The surface this binder covers, on a DUF3859 domain-containing protein from Pseudomonadota, consists mostly of beta strands and nearby loops, with hydrophobic side chains set among charged ones. All structures and binding effects described here come from computer prediction, with nothing measured in a laboratory.

The target sequence: MKKMKRLNYAFLLMLLFAQCGYADEKKTIYNFDYGVFPHGAKNYEEGDKTVSSTGDLENTTVIKAKLGTKFGVRYWLSRAGFVGEPTLHLIYHLPTMIDPSTGEHVDKIEILQEQSKLDYQHTMAFEFENQYELVPGEYRFYIFFKNQKLLEKVFEVELL

The starting design, a 63-residue minibinder: MQRKYYGPLVLAEETEEGVYFYILNKKGKVIAKIFQDKNSVFDDGVKSVEKDEENRSFIIRIK

Computed backbone of the complex, before any changes:
């Protein structure tokens, strides 16, 4: 009787430790937000206003293919999730974009970000600059730490 | 705004809010535009830019 009760309490305590372990799991990304930035200035012309990286996002994964639309993710990197400032691999995985003037193709834009700041805002965005960039399909945003995927966000771009 | 070219491949444009990277074709025309927050690119920290023709990729190394 006492042995069975002790075993049951030890089992319950292990369950409590398991729950505390979940609470102690390292968090790498926080304050995640996504979507369309509040307004899009067309192109990078001199004097043109660009969409602010600090404005409220329209939370949508369905993006209308329009020049000047800026979309992506906003995130913070948790100091508790890393030892020092990490090197991160950021990927914009695009539908193949074909420049009609040259025939050049672009499938990916990659950023190797060394010494990423912790507990600060980061933004990863794509902006439609030219008509031939208005390619419908999946635009995937990735963040890797070494071989670990920290973030994946998929946007579906639709023709108007 | 301060602009800096990295060969014929990328134009980086620094703003108060961050850095625009303009991906260039072989004629110098912008073919893609991406943005990184000011906290992601410190002290004009672009180290290198490469084009990977086989994988159809542009690779930007920043600090």
């Amino acid at each position: 009787m006492k042995k069975m009760k002790r075993l049951n309490y030890a089992f319950l305590l292990m369950l409590l430790f398991a729950q505390c372990g979940y609470a102690d799991e390292k968090k790498t990304i926080y304050n995640f937000d996504y979507g369309v930035f509040p307004h899009g200035a067309k192109n990078y012309e001199e004097g043109d206003k660009t969409v602010s990286s600090t404005g409220d996002l329209e939370n949508t994964t369905v993006i209308k293919a329009k020049l000047g639309t800026k979309f992506g993710v906003r995130y913070w990197l948790s100091r508790a999730g890393f030892v020092g400032e990490p090197t991160l691999h950021l990927i914009y995985h695009l539908p193949t974009m074909i420049d009609p003037s040259t025939g050049e193709h672009v499938d990916k834009i990659e950023i190797l970000q060394e010494q990423s700041k912790l507990d600060y805002q980061h933004t990863m965005a794509f902006e439609f600059e030219n008509q031939y960039e208005l390619v419908p399909g999946e635009y995937r945003f990735y963040i890797f730490f070494k071989n670990q995927k920290l973030l994946e966000k998929v946007f579906e771009v639709e023709l108007l | 705004m301060q602009r800096k070219y990295y060969g014929p491949l990328v134009l980086a444009e620094e703003t108060e809010e961050g850095v625009y990277f303009y991906i260039l074709n072989k004629k110098g025309k912008v073919i893609a535009k991406i943005f990184q927050d000011k906290n992601s690119v410190f002290d004009d920290g672009v180290k290198s830019v490469e084009k990977d023709e086989e994988n159809r990729s542009f690779i930007i190394r920043i600090k």

Two binder strands pair backbone to backbone with the target, one along target residues T123 to E127 and the other along K108 to E114. At each step a script makes one edit to the baseline, meaning the best design so far.

What's the binding verdict on F35E? Unfavorable: much weaker predicted binding. The binder's F35 sits in the first of those strands, its ring against the target's S53, K70 and T123 and its backbone bonded to Y92 and A125. With glutamate, no reliable complex emerges. A charge that might pair with the target's K70 apparently cannot replace the ring's broad surface.

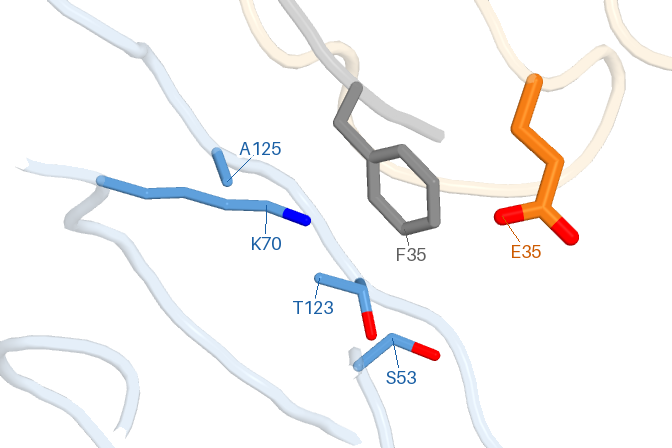
F35E near the target's S53, K70, T123 and A125, with the old side chain gray, the new one orange and target residues blue. Here and below, any dashes link polar atoms that lie close in one sampled model; the text follows the consensus of the predictions, so the two can differ.

Is the effect of F35L on affinity positive, negative, or null? Strongly negative in the prediction, which again finds no dependable placement for the binder. Leucine keeps the position hydrophobic but is smaller and branched. Together with the glutamate result, this suggests that the site needs the size or flatness of a ring.

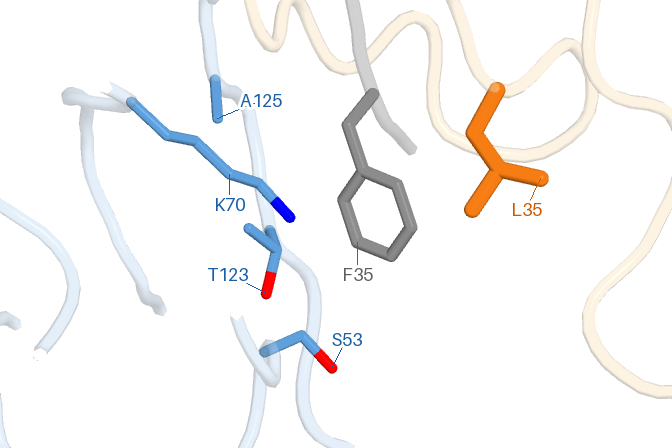
F35L with the target's S53, K70, T123 and A125.

Does the K33Y variant lose or gain affinity relative to the baseline? It is predicted to lose a great deal. In the same strand, the binder's K33 pairs its backbone with the target's E127 and forms salt bridges with E127 and E129. Tyrosine has no positive charge to offer these acids, a likely reason why the variant's docking is uncertain.

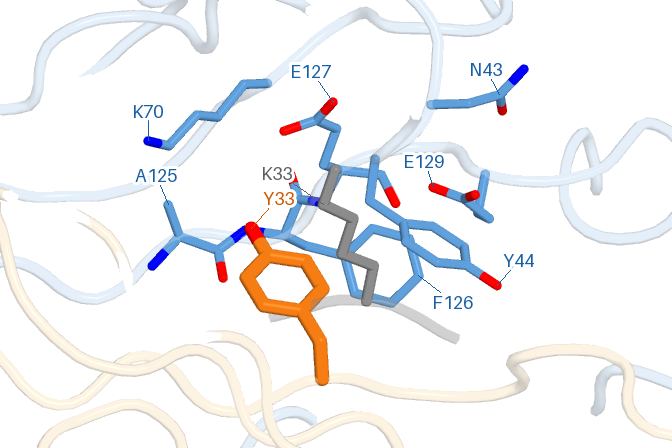
K33Y among target residues including K70, F126, E127 and E129.

Is binding to the target preserved, improved, or reduced following F21D? Sharply reduced, according to the model. The binder's F21, in a neighboring strand, has no consistent contact with the target. Aspartate touches the target's V51 and hydrogen-bonds to S53, but with the binder docked differently. The ring may support the binder's own fold, which new contacts would not make up for.

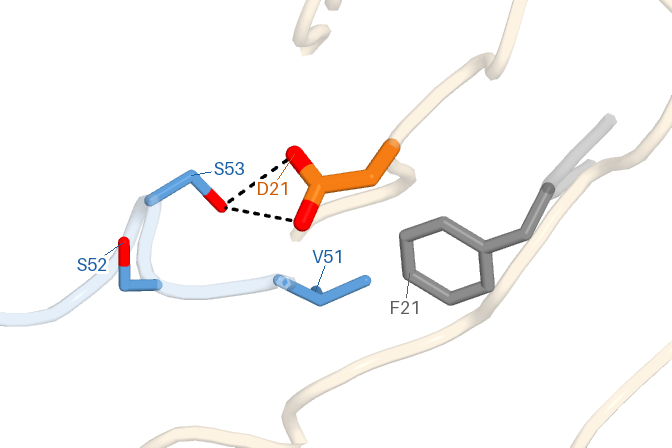
F21D beside the target's V51, S52 and S53.

What's the verdict on Y22L? Unfavorable: computed binding is far weaker. The binder's Y22 only grazes the target's E129, and leucine makes no lasting contact. The binder shifts, its E17 losing contacts with the target's S52 and S53 and its I23 leaving I109. A purely hydrophobic group may suit this charged neighborhood poorly, though so faint an original contact hardly explains so large a loss.

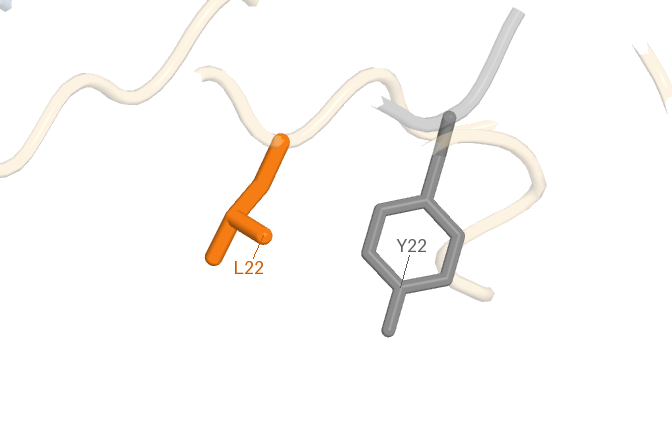
Y22L, with no target residue near enough to be drawn.

Is the effect of F58I positive, negative, or null? Positive: predicted affinity rises, and this variant becomes the baseline. The binder's F58 lies in the second pairing strand, touching the target's V106 and bonding through its backbone to K108 and E110. Isoleucine keeps the backbone bonds, while the V106 contact lapses here, as does one between binder K26 and target T102. These contacts do not explain the gain, but beta-branched residues favor strands and might steady this one.

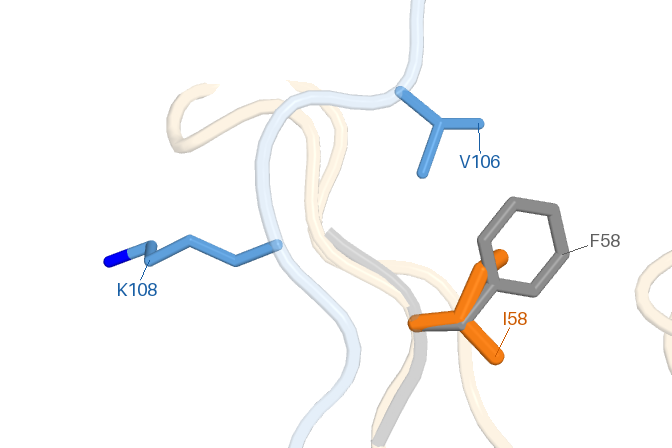
F58I next to the target's V106 and K108.

Does K27L cost or add affinity? Neither, in the prediction, so the baseline stands. Lysine and leucine at this binder loop position both rest against the target's T102, suggesting that the charge matters little. Elsewhere, binder K26 regains its contact with T102, while binder E17 loses contacts with the target's S52 and S53.

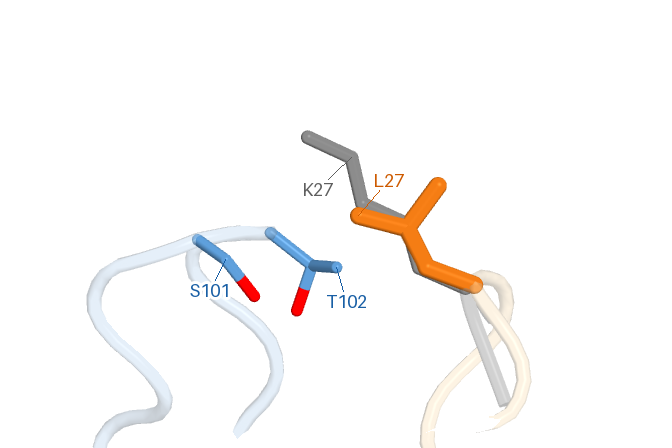
K27L with the target's S101 and T102.

Is binding preserved, improved, or reduced after R61V? Greatly reduced, the model says, with no trustworthy bound arrangement. The binder's R61, in the second pairing strand, lies across the target's L112 and forms a salt bridge with E114. Valine suits a strand but is short and uncharged, so reach and charge probably count for more here.

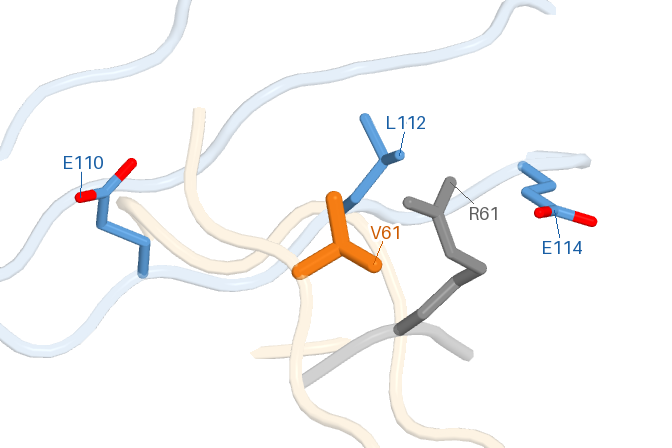
R61V with the target's E110, L112 and E114.

What's the binding verdict on E17W? Unfavorable: a large predicted weakening. From a binder loop, E17 hydrogen-bonds to the target's loop at S52 and S53. Tryptophan leans on the target's V51 instead. Binder I58 picks up the target's V106, but binder F35, D37 and S40 lose backbone bonds to the target's Y92, T123 and Q113. A bulky ring in place of a hydrogen-bond acceptor seems to disturb the interface well beyond its own loop.

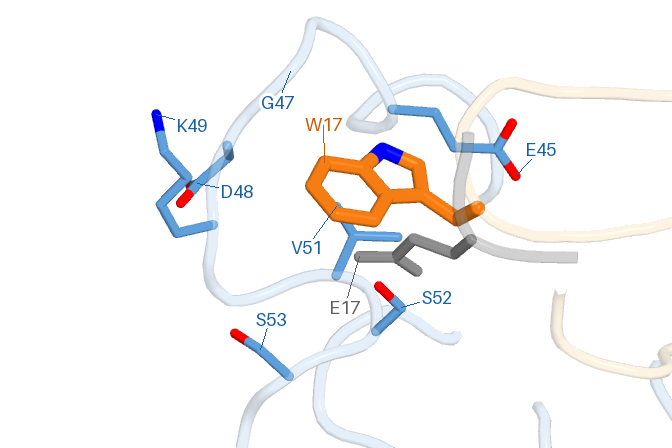
E17W near target residues including K49, V51, S52 and S53.

Is the effect of K47Y on affinity positive, negative, or null? Negative, and by a wide computed margin. The binder's K47, in a strand outside the pairing ones, touches the target's E114, whereas tyrosine finds no steady partner. Binder Y20 and F35 lose hydrogen bonds to the target's E127 and Y92, and new contacts from binder I34 and S40 do not compensate. Removing a positive charge beside E114 is a plausible cause.

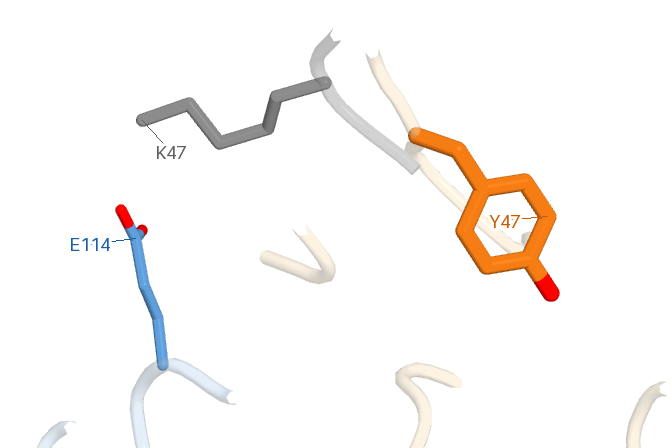
K47Y and the target's E114.

Does the Y22K variant lose or gain affinity against the baseline? It gains in the prediction and is carried forward as the new baseline. Where tyrosine only brushed the target's E129, lysine forms a salt bridge with it. That attraction appears to outweigh the nearby like charge of target K49 and the loss of bonds from binder Y20 and D37 to target K70 and T123. Leucine, tried here earlier, could offer no such pairing.

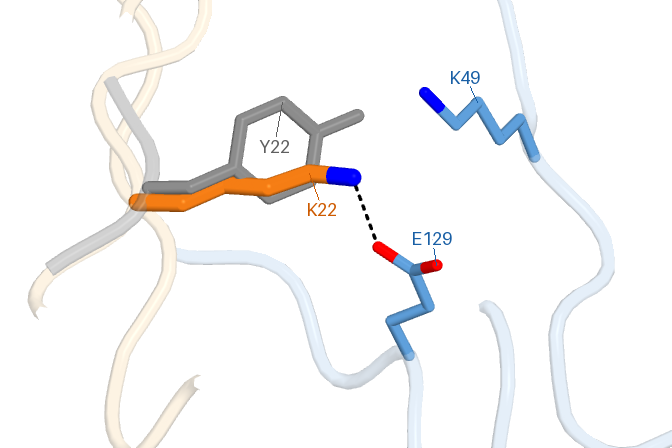
Y22K with the target's K49 and E129.

Is binding preserved, improved, or reduced following I31L? Preserved, as modelled, and the edit is not kept. At the start of the first pairing strand, the binder's I31 touches the target's V106, while leucine touches D99 instead. The two side chains match in size and hydrophobicity, and this spot seems to accept either shape.

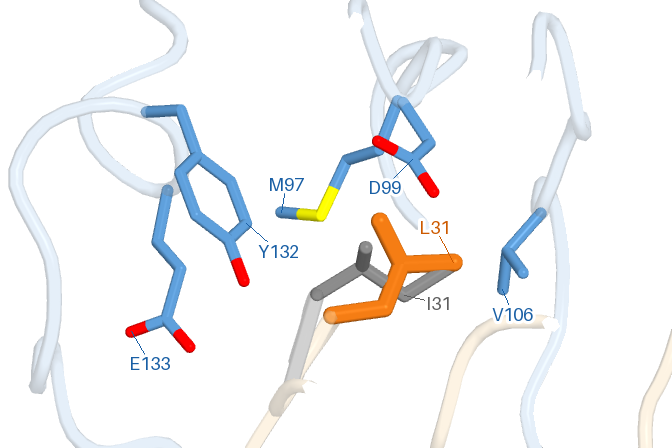
I31L among the target's M97, D99, V106, Y132 and E133.

What's the verdict on Q36L? Indifferent: no real predicted change, so glutamine stays. The binder's Q36, in the first pairing strand, hydrogen-bonds to the target's Y92 and the backbone of T123, and touches I111. Leucine gives up those bonds and nestles against the target's I111 and M124, while binder I34 and I60 also meet I111. Some polar contacts elsewhere fade, and the added hydrophobic contact seems roughly to balance the losses.

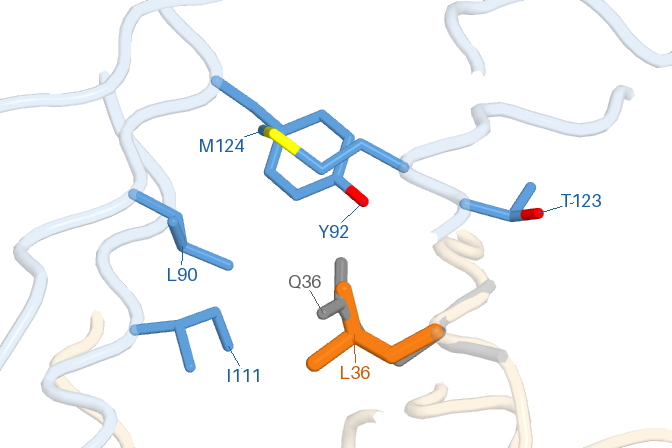
Q36L with the target's L90, Y92, I111, T123 and M124.

Is the effect of K33E positive, negative, or null? Heavily negative for predicted affinity. Reversing the charge removes the binder's salt bridges to the target's E127 and E129. The binder slides, and E33 takes up much of F35's former place, bonding to the target's S53, Y92 and A125 and forming a salt bridge with K70, yet still lying near E127. As with tyrosine, the likely problem is the missing positive charge, now compounded by repulsion.

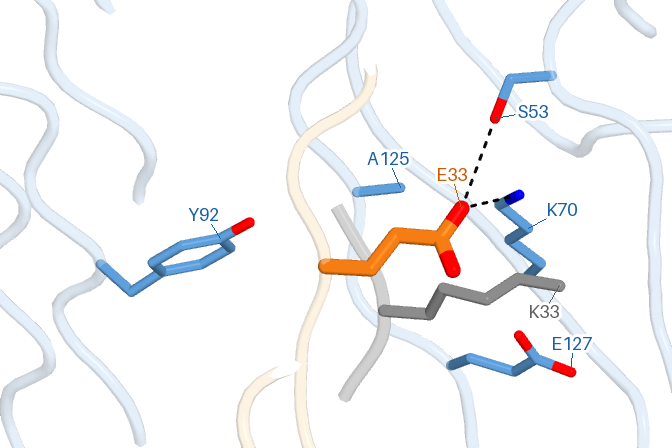
K33E with the target's S53, K70, Y92, A125 and E127.

Does Q36E leave the binder with more or less affinity than the baseline? Much less is predicted, and the model cannot place the binder with confidence. Glutamate has nearly glutamine's shape but carries a charge and cannot donate a hydrogen bond to the backbone of target T123. Since leucine is tolerated, the lost bond alone is an unlikely cause. Burying a charge beside the target's I111 and M124 fits better.

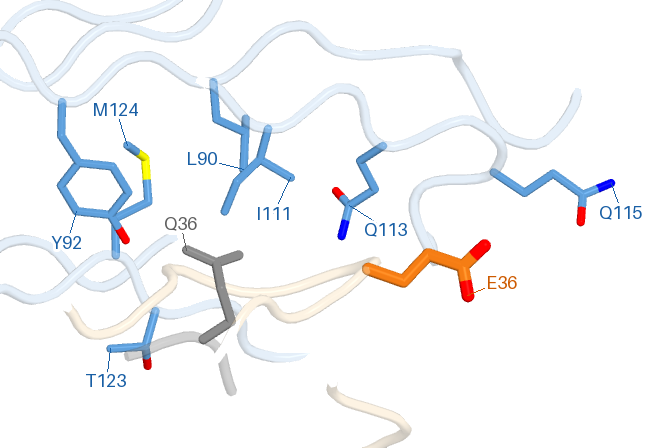
Q36E among target residues including Y92, I111, T123 and M124.

Is binding preserved, improved, or reduced following I58V? It is predicted to be preserved, and isoleucine remains. Valine holds the backbone bonds to the target's K108 and E110 but misses V106, which isoleucine reaches in the current baseline. Elsewhere, binder I31 meets target D99 and Y132, and binder E13 loses its salt bridge to target K49. The result fits the idea that beta-branching matters more at this position than bulk.

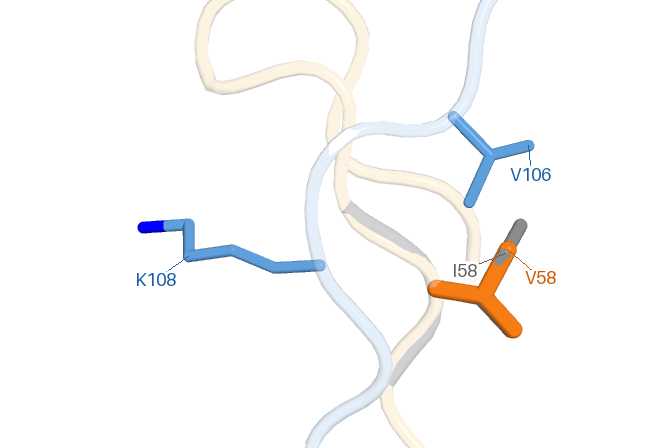
I58V beside the target's V106 and K108.

What's the binding verdict on N25D? Indifferent: computed binding hardly moves, and the baseline is unchanged. The binder's loop residue N25 hydrogen-bonds to the target's D99, whereas aspartate sets a like charge beside it. Binder R56 gains a bond to target H105, and binder E13 loses its salt bridge to target K49. Water may soften the repulsion at this loop, though the contacts do not settle why it costs so little.

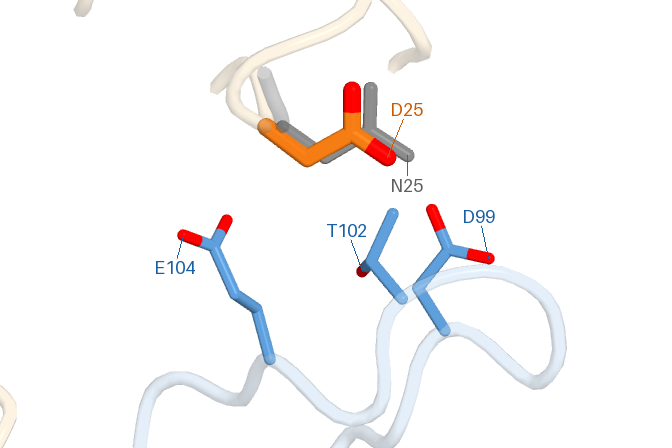
N25D with the target's D99, T102 and E104.

The best design overall carries F58I and Y22K. It is predicted to bind better than the starting design, through a confidently modelled interface.

Its sequence: MQRKYYGPLVLAEETEEGVYFKILNKKGKVIAKIFQDKNSVFDDGVKSVEKDEENRSIIIRIK

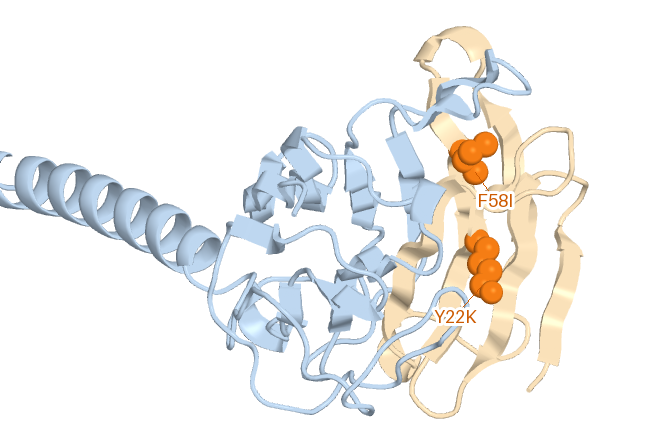
The whole final complex, with the target pale blue, the binder pale orange and the side chains that differ from the start as orange spheres.

For this target, the predictions favor two binder strands paired with the target's own, supported by positive side chains facing its acids. That means lysines at binder positions 22 and 33 for the target's E127 and E129 patch, and binder K47 and R61 for target E114. They also favor an aromatic ring at binder position 35, against the target's S53, K70 and T123, and an uncharged residue at 36, beside I111. Binder position 58 does best with beta-branched isoleucine or valine. Binder E17 is worth keeping for the target's serine loop, as is F21, despite its lack of steady target contact.

Binder positions 25, 27 and 31 tolerate the edits tried. The predictions argue against removing the positive charges at binder positions 33, 47 and 61, placing acids at 21, 33, 35 or 36, using leucine at 22 or 35, and putting a bulky ring at 17.